Engineer: The target is the inner membrane protein YgaP-like transmembrane domain-containing protein from Planctomycetota.

Target sequence: MCCESVTRTEFRVEEKTDPAINEQFQKDIEARILYYSQRIENIQQRLNELDSEWDIERVLETQASALTVVGVLLGITACKKWFLLPAIVGGFFLQHAITGWCPPVPLFRRLGIRTMREINQERYGLKALKGDFDEINSKTDEPPQSKALKVINAVKVDDIKRAVL

Starting minibinder: DLYDEILKNPKLRRFYEGEMRPGPGYGYEIAKEINKIMFRKIYEAVKNPEKMDEVIFQLILFF

This is the structural model for those sequences.
């Protein structure tokens, strides 16, 4: 009962999102995967776009941090009432960190801001279409270490920056 | 109130209605436009101290 939010890191925002919006995100991902299945040469450009996409956590962190910095500076330089801003914003951001919800979450989800899980779903679907996983075959006679290295290289994130080009 | 100002932004409204395609930096563009709106409200409160309580309240309620 008290530990449920800790074990659900990837899904806590989606659990607090309107199911219809979650379904639309899934349909959009499926449609994009289908679209790029016919345009393999364009997949790398889409992967580069995904690398630049801000997930819901980054957007919220940016908003909360910006208000906190401004609120503290104005509390020091202008009026102590401004300290209410970082205090309350920090409280709501803590609620988001624990439960996955704070008041702007429904707006941001409706605006199309995805979780990292949803972005990664599309990313690895497109990498599969591009053939990045084609040599990963569990039924080969390869040693287990060789299979593991192929998987490690296929999911490696350091090649994403070079793939931007 | 702040939500209404956010949805009056043509770019944000098109994203809200699903009419625009995501591009490079999609979430960044959303965050940037929302930050512009929030800082404009803060600037109003700095220039007109009688609005300070209202603006602080609006920003808190957004969160």
């Amino acid at each position: 009962m008290c530990c449920e939010s800790v074990t659900r890191t990837e899904f806590r925002v989606e659990e607090k999102t309107d199911p219809a919006i979650n379904e639309q995100f899934q349909k959009d991902i499926e449609a994009r995967i289908l679209y790029y299945s016919q345009r393999i040469e364009n997949i790398q450009q889409r992967l580069n776009e995904l690398d630049s996409e801000w997930d819901i956590e980054r957007v919220l962190e940016t908003q909360a941090s910006a208000l906190t910095v401004v609120g503290v500076l104005l509390g020091i330089t202008a009026c102590k009432k401004w300290f209410l801003l970082p205090a309350i914003v920090g409280g709501f951001f803590l609620q988001h960190a624990i439960t996955g919800w704070c008041p702007p979450v429904p707006l941001f989800r409706r605006l199309g801001i995805r979780t990292m899980r949803e972005i990664n779903q599309e990313r690895y679907g497109l990498k599969a279409l591009k053939g990045d996983f084609d040599e990963i075959n569990s039924k080969t006679d390869e040693p287990p270490q060789s299979k593991a290295l192929k998987v490690i290289n296929a999911v490696k994130v350091d090649d994403i920056k070079r793939a931007v080009l | 109130d702040l939500y209404d100002e956010i949805l009056k932004n043509p770019k944000l409204r098109r994203f809200y209605e699903g009419e625009m395609r995501p591009g490079p930096g999609y979430g960044y563009e959303i965050a940037k436009e929302i930050n512009k709106i929030m800082f404009r409200k803060i600037y109003e409160a700095v220039k007109n101290p009688e609005k300070m309580d209202e603006v602080i309240f609006q920003l808190i309620l957004f969160f």

Analyst: Every structure and binding outcome here is predicted, not measured.

Engineer: The first trial changes the binder's asparagine 35 to glycine and isoleucine 42 to methionine, both in helix 3. Asn35 hydrogen-bonds to target Gln63, and Ile42 rests against target Val70 and Trp82. What happens?

Analyst: The variant is predicted to bind more weakly, so the starting design remains the parent. Met42 adds target Leu67, but the hydrogen bond goes, as does binder Phe39's contact with Val70. Glycine may also loosen the helix.

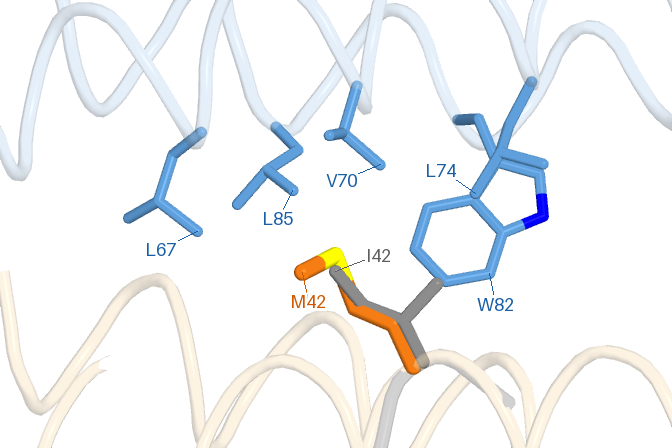
Isoleucine 42 to methionine near target Leu67, Val70 and Trp82, with the old side chain gray, the new one orange and target residues blue. Only one of the repeated predictions is pictured each time, with dashes for its possible hydrogen bonds; a bond that most other predictions lack is treated as absent in the text.

Engineer: What about tyrosine 3 to leucine and tyrosine 28 to proline? Tyr3 hydrogen-bonds to the target's Pro103 backbone and contacts Leu107; Tyr28 leans on target Trp54.

Analyst: Predicted binding is weaker. Leu3 loses the bond and only grazes Leu107. Pro28 still meets Trp54, but proline may distort helix 3, and nearby binder Tyr26 loses its bond to target Leu111.

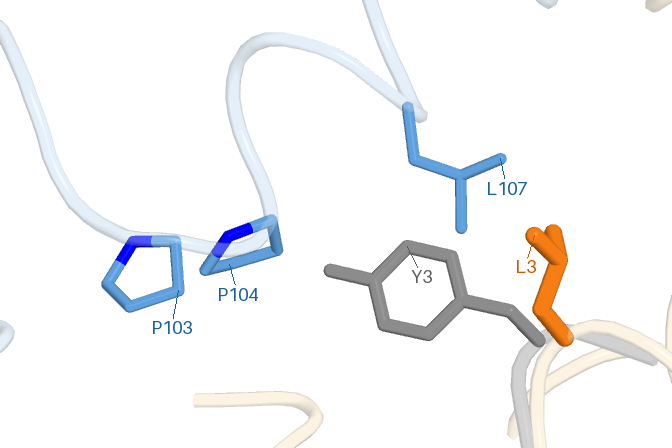
Tyrosine 3 to leucine beside target Pro103, Pro104 and Leu107.

Engineer: Next come proline 24 to alanine, alanine 45 to aspartate, isoleucine 56 to leucine and phenylalanine 63 to tyrosine. On the target, Pro24 touches Glu49, Ala45 Trp82, and Ile56 Lys81 and Trp82, while the terminal Phe63 sits among Ala64, Val89, Phe92 and Pro104.

Analyst: Together they are predicted to bind more weakly. Leu56 adds target Leu85, and Tyr63 bonds to Ala64's backbone, but Ala24 leaves Glu49 and Asp45 leaves Trp82. Adding polarity at hydrophobic sites is a plausible cost.

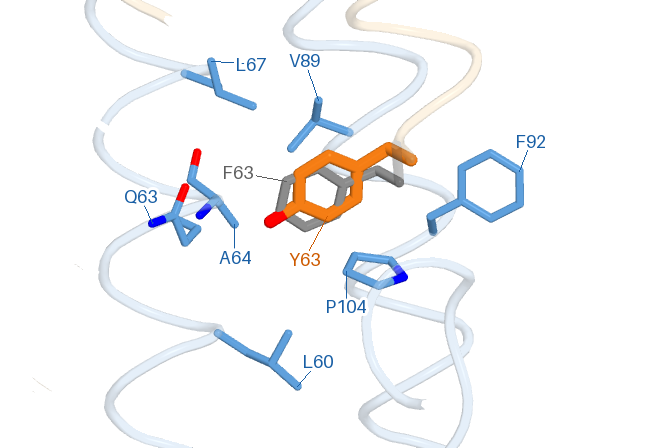
Phenylalanine 63 to tyrosine among target Ala64, Leu67, Val89 and Phe92.

Engineer: And phenylalanine 15 to leucine, isoleucine 30 to threonine, asparagine 35 to leucine and leucine 61 to glutamine? Phe15 grazes target Arg110 and Leu111, Ile30 contacts Leu111 and Ile113, Asn35 bonds to Gln63, and Leu61 brushes Pro103.

Analyst: This one is predicted to bind more tightly and becomes the parent. Leu35 lies against target Gln63 and Ala66, Thr30 keeps Ile113, and positions 15 and 61 stay peripheral. Leucine's hydrophobic surface and helix preference may help, but no mutation is isolated.

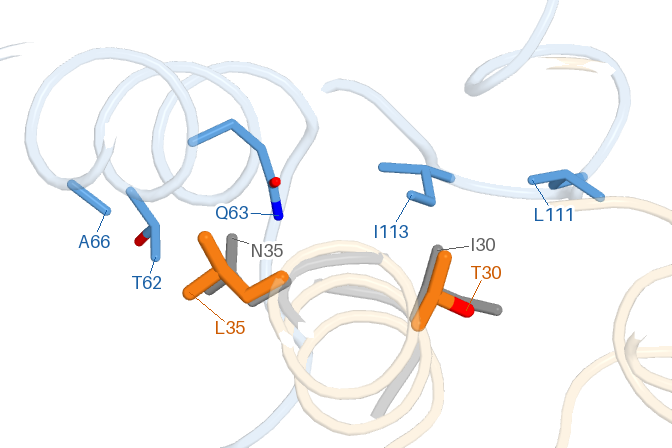
Asparagine 35 to leucine and isoleucine 30 to threonine, with target Gln63, Ala66, Leu111 and Ile113.

Engineer: Now take proline 24 to arginine, leucine 35 to phenylalanine, isoleucine 60 to valine and phenylalanine 63 to tyrosine. Pro24 meets target Glu49, Leu35 Gln63 and Ala66, and Ile60 Leu84, Leu85 and Ile88. Phe63 fills the target's pocket around Ala64 and Phe92.

Analyst: The prediction is weaker binding. Arg24 stays by Glu49 without a salt bridge, Phe35 loses Gln63, Val60 loses Leu84, and Tyr63 loses Gln63 and Ala64. The fit probably suffers in several places.

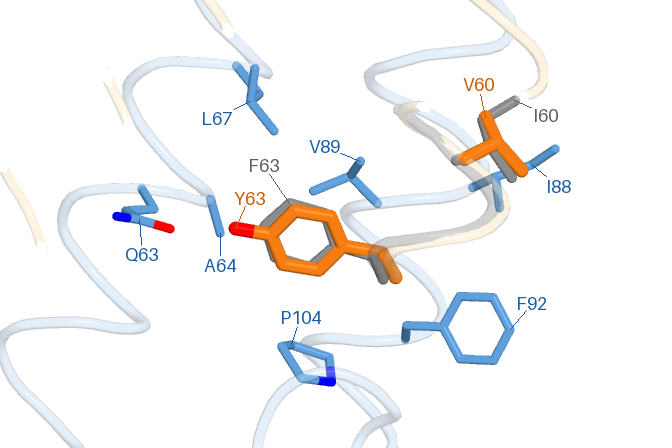
Phenylalanine 63 to tyrosine and isoleucine 60 to valine, with target Ala64, Ile88 and Phe92.

Engineer: How about phenylalanine 39 to leucine, methionine 52 to isoleucine, isoleucine 56 to valine and phenylalanine 63 to tyrosine? Phe39 covers target Val70, Met52 and Ile56 share Lys81 and Trp82, Met52 also reaches Cys79, and Phe63 occupies its pocket.

Analyst: That combination is expected to bind more weakly. Ile52 keeps its partners, but the smaller Leu39 and Val56 retreat from Val70 and Lys81. Tyr63 again loses target Gln63 and Ala64; its hydroxyl may suit the pocket poorly, though it never appears alone.

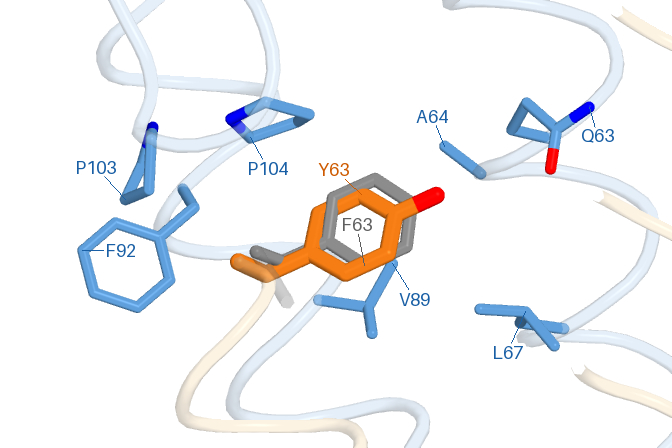
Phenylalanine 63 to tyrosine near target Gln63, Ala64 and Phe92.

Engineer: Consider tyrosine 3 to leucine, tyrosine 26 to serine, tyrosine 28 to lysine and alanine 31 to serine. Tyr3 and Tyr26 bond to the target backbone at Pro103 and Leu111, Tyr28 touches Trp54, and Ala31 meets Trp54, Val59 and Gln63.

Analyst: Predicted binding is about unchanged, and the parent stays. Ser26 disengages, Leu3 keeps target Leu107, Lys28 keeps Trp54, and Ser31 adds a side-chain bond to Gln63. These tyrosines seem replaceable, which points toward proline as the earlier problem.

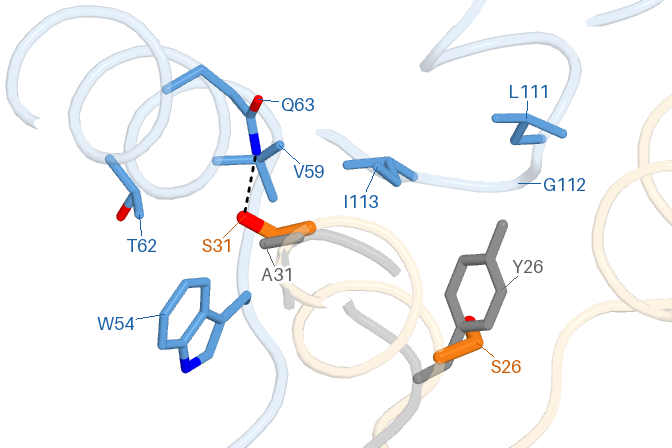
Alanine 31 to serine and tyrosine 26 to serine, with target Trp54, Gln63 and Leu111.

Engineer: What of isoleucine 56 to arginine and isoleucine 60 to serine, in helix 4? Ile56 contacts target Lys81 and Trp82; Ile60 contacts Leu84, Leu85 and Ile88.

Analyst: The pair is predicted to bind more weakly. Arg56 bonds to Lys81's backbone, but Ser60 retains only Ile88. Serine likely leaves this greasy patch uncovered, and arginine puts positive charge beside a lysine.

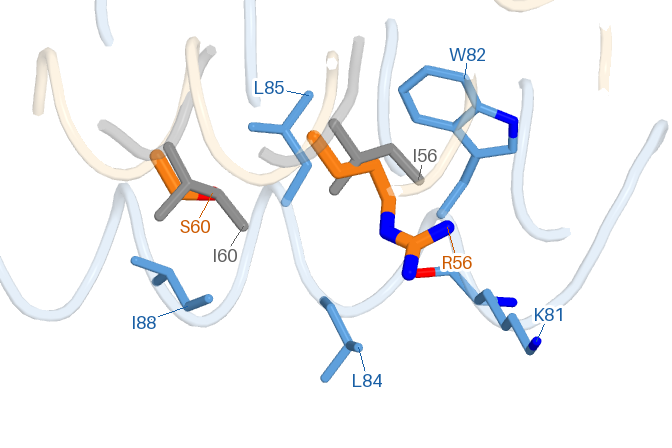
Isoleucine 56 to arginine and isoleucine 60 to serine, facing target Lys81, Trp82 and Ile88.

Engineer: Then tyrosine 28 to arginine and isoleucine 34 to valine? Tyr28 touches target Trp54, and Ile34 touches Gln63 and Phe108.

Analyst: Modelled binding holds about level, so neither is kept. Those contacts all persist. Arginine can presumably lie along the tryptophan ring, and valine preserves isoleucine's branched, hydrophobic character.

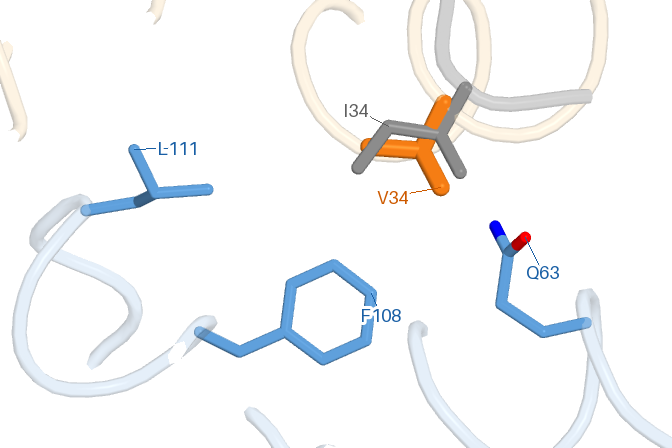
Isoleucine 34 to valine near target Gln63, Phe108 and Leu111.

Engineer: Another trial has isoleucine 6 to methionine, leucine 12 to tryptophan, tyrosine 28 to isoleucine and leucine 35 to glutamine. Ile6 contacts target Leu107, Leu12 skims Leu111, Tyr28 meets Trp54, and Leu35 meets Gln63 and Ala66.

Analyst: It is predicted to bind more weakly. Met6 shifts to Leu111, Trp12 stays marginal and Ile28 keeps Trp54. Gln35 makes only glancing contact, and binder Ile60 loses target Leu84 and Leu85, either of which could contribute.

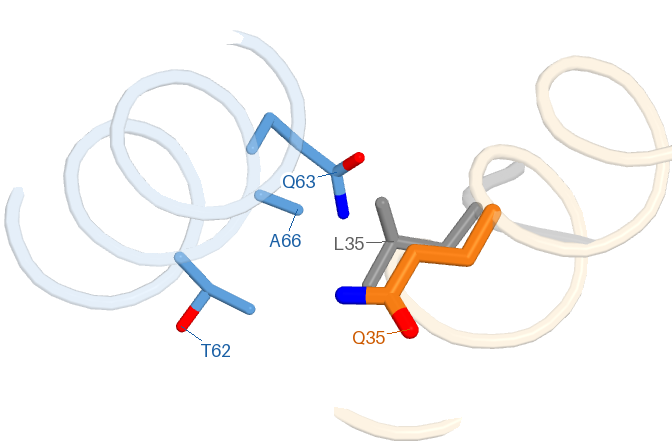
Leucine 35 to glutamine beside target Thr62, Gln63 and Ala66.

Engineer: What follows from leucine 15 to alanine, arginine 21 to lysine, isoleucine 34 to glutamine and leucine 35 to phenylalanine? Leu15 brushes target Arg110 and Leu111, Arg21 forms a salt bridge with Asp28, and Ile34 and Leu35 share Gln63, also touching Phe108 and Ala66 respectively.

Analyst: Weaker binding is predicted. Lys21 keeps the bridge and Ala15 remains peripheral, but Gln34 and Phe35 both lose Gln63. Helix 3 may sit less snugly, since it also loses contacts with target Trp54 and Val70.

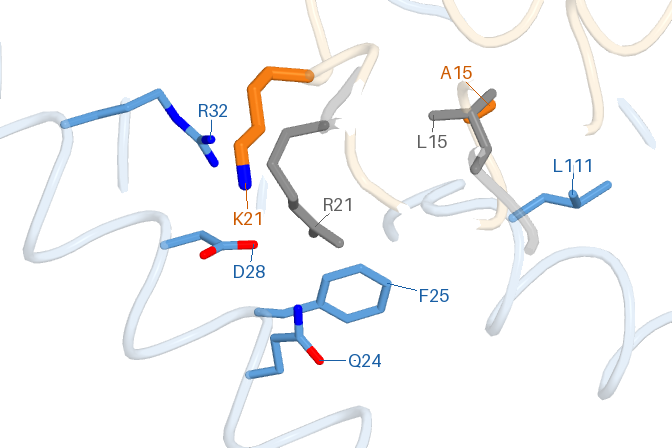
Arginine 21 to lysine and leucine 15 to alanine, with target Asp28 and Leu111.

Engineer: And tyrosine 26 to serine, tyrosine 28 to phenylalanine, lysine 32 to phenylalanine and leucine 35 to asparagine? Tyr26 lies along target Leu111 to Ile113, Tyr28 meets Trp54, Lys32 has no stable partner, and Leu35 meets Gln63 and Ala66.

Analyst: The variant is predicted to bind about as well as the parent, which stays. Ser26 and Phe32 lack stable contacts, Phe28 keeps Trp54, and Asn35 restores the bond to Gln63. So leucine 35 may not explain the earlier gain.

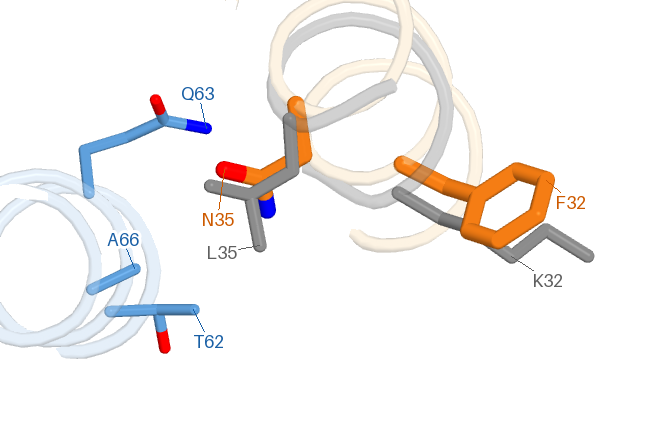
Leucine 35 to asparagine and lysine 32 to phenylalanine, with target Thr62, Gln63 and Ala66.

Engineer: Next are leucine 12 to tyrosine, alanine 31 to tyrosine, methionine 38 to glutamate and isoleucine 56 to leucine. Leu12 skims target Leu111, Ala31 nestles by Trp54, Val59 and Gln63, Met38 covers Leu67, and Ile56 meets Lys81 and Trp82.

Analyst: This design is predicted to bind far more weakly, despite new hydrogen bonds from Tyr31 and Glu38 to Gln63. Tyr12 disengages, Leu56 adds target Leu84 and Leu85, and Glu38 abandons Leu67. Bulk at 31 and charge at 38 are the likeliest causes.

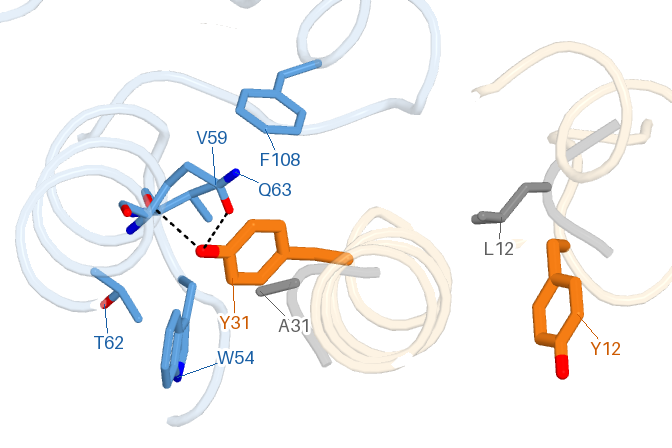
Alanine 31 to tyrosine and leucine 12 to tyrosine, with target Trp54, Val59 and Gln63.

Engineer: What about glycine 27 to alanine and phenylalanine 62 to tyrosine? Gly27 hardly reaches target Trp54 and Val59; Phe62 contacts Pro104, Leu107 and Phe108.

Analyst: They are predicted to bind more tightly, giving a new parent. Ala27 settles against target Trp54 and Ile113, while Tyr62 keeps Pro104 and hydrogen-bonds to Gln63. The methyl probably fills a gap and steadies helix 3, and the hydroxyl finds a polar partner; either could be responsible.

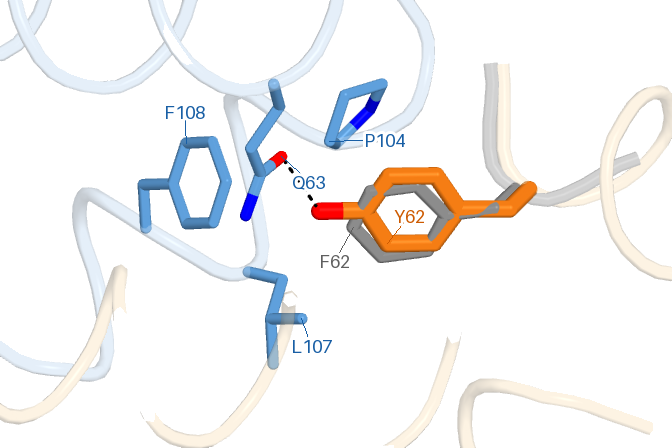
Phenylalanine 62 to tyrosine among target Gln63, Pro104, Leu107 and Phe108.

Engineer: Now methionine 52 to glycine, isoleucine 56 to leucine, isoleucine 60 to valine and tyrosine 62 to phenylalanine. Met52 spans target Cys79, Lys81 and Trp82, Ile56 shares the last two, Ile60 meets Leu84 and Ile88, and Tyr62 bonds to Gln63.

Analyst: Computed binding is weaker. Leu56 and Val60 pick up target Leu85, but Val60 loses Leu84, Gly52 scarcely reaches Trp82, and Phe62 cannot make the hydrogen bond. Helix 4 probably loses grip at both ends.

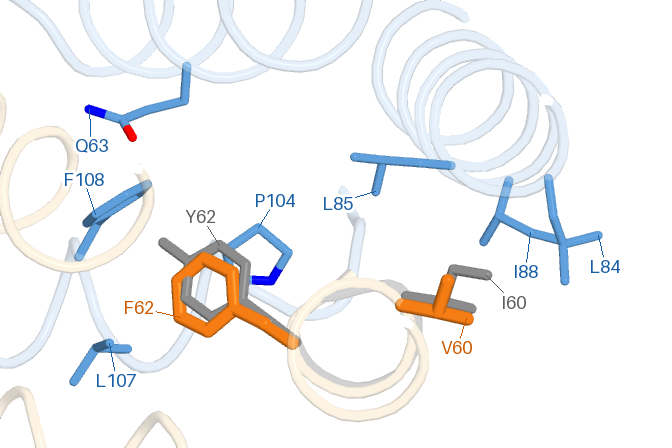
Tyrosine 62 to phenylalanine and isoleucine 60 to valine, with target Gln63, Leu84 and Ile88.

Engineer: How do isoleucine 6 to asparagine, leucine 15 to phenylalanine, tyrosine 16 to methionine and isoleucine 60 to tyrosine fare? Ile6 and Tyr16 share target Leu107, Tyr16 also holds Arg110, Leu15 touches Leu111, and Ile60 meets Leu84 and Ile88.

Analyst: Far weaker binding is predicted, and the binder cannot be placed reliably, so contacts cannot explain it. Asn6 and Met16 might undermine the patch facing Leu107, or Tyr60 might be too bulky.

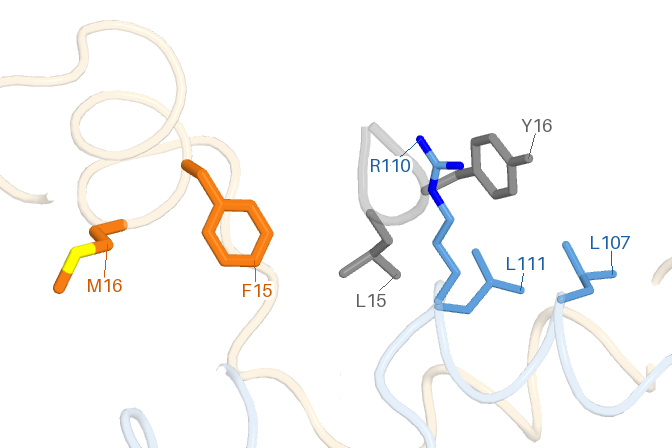
Tyrosine 16 to methionine and leucine 15 to phenylalanine, overlaid on the earlier design's pose by target Leu107, Arg110 and Leu111.

Engineer: And glutamate 5 to aspartate, tyrosine 26 to serine, methionine 52 to glutamine and aspartate 53 to glutamate? Glu5 has no stable partner, Tyr26 bonds to target Glu53 and Gly112, Met52 spans Cys79, Lys81 and Trp82, and Asp53 forms a salt bridge with Lys81.

Analyst: The result is predicted to bind more tightly and becomes the parent. Asp5 and Ser26 have no stable contacts, and the salt bridge fades, but Gln52 keeps Cys79 and Trp82 and hydrogen-bonds to the latter. Its methionine-like length and polar tip may help, though the credit cannot be separated.

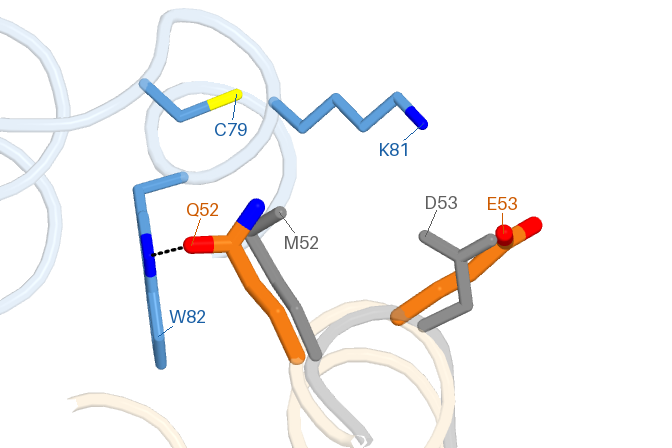
Methionine 52 to glutamine and aspartate 53 to glutamate, beside target Cys79, Lys81 and Trp82.

Engineer: Which design is best overall?

Analyst: That last one, which has a confidently modelled interface and is predicted to bind far more tightly than the start: DLYDDILKNPKLRRLYEGEMRPGPGSAYETAKEILKIMFRKIYEAVKNPEKQEEVIFQLIQYF

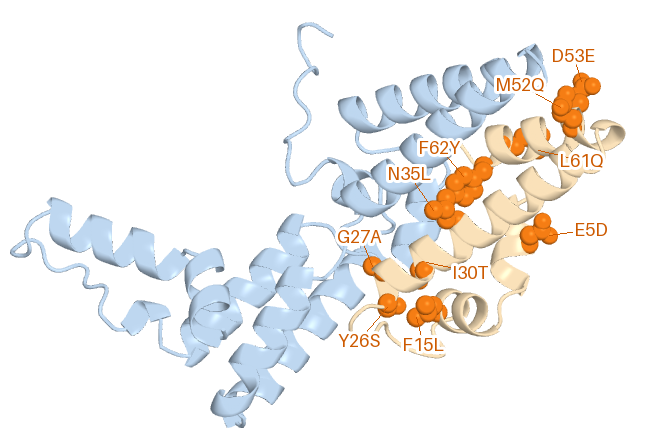
The final complex, with the target pale blue, the binder pale orange and side chains that differ from the start as orange spheres.

Engineer: What does this target want from a binder?

Analyst: The predictions favor a largely hydrophobic face on helices 3 and 4. Binder Met38, Phe39, Ile42 and Val46 cover target Leu67, Val70 and Leu74; Ile56, Leu59 and Ile60 cover Trp82 through Ile88; and Phe63 fills the pocket by Phe92. Binder Ile6 and Tyr16 cover target Leu107.

They also favor small residues at binder positions 27 and 31, a branched hydrophobic one at 34, leucine or asparagine at 35, and hydrogen bonds from Tyr62 to target Gln63 and Gln52 to target Trp82. Binder Tyr26 seems dispensable, and position 28 accepts aromatic or long basic residues.

With the caution that mutations always came in groups, the predictions disfavor glycine or proline in the contacting helices, charge at 38, 45 or 56, bulk at 31, tyrosine at 63, and shrinking or enlarging Ile60. Extra hydrogen bonds do not appear to compensate for lost hydrophobic fit.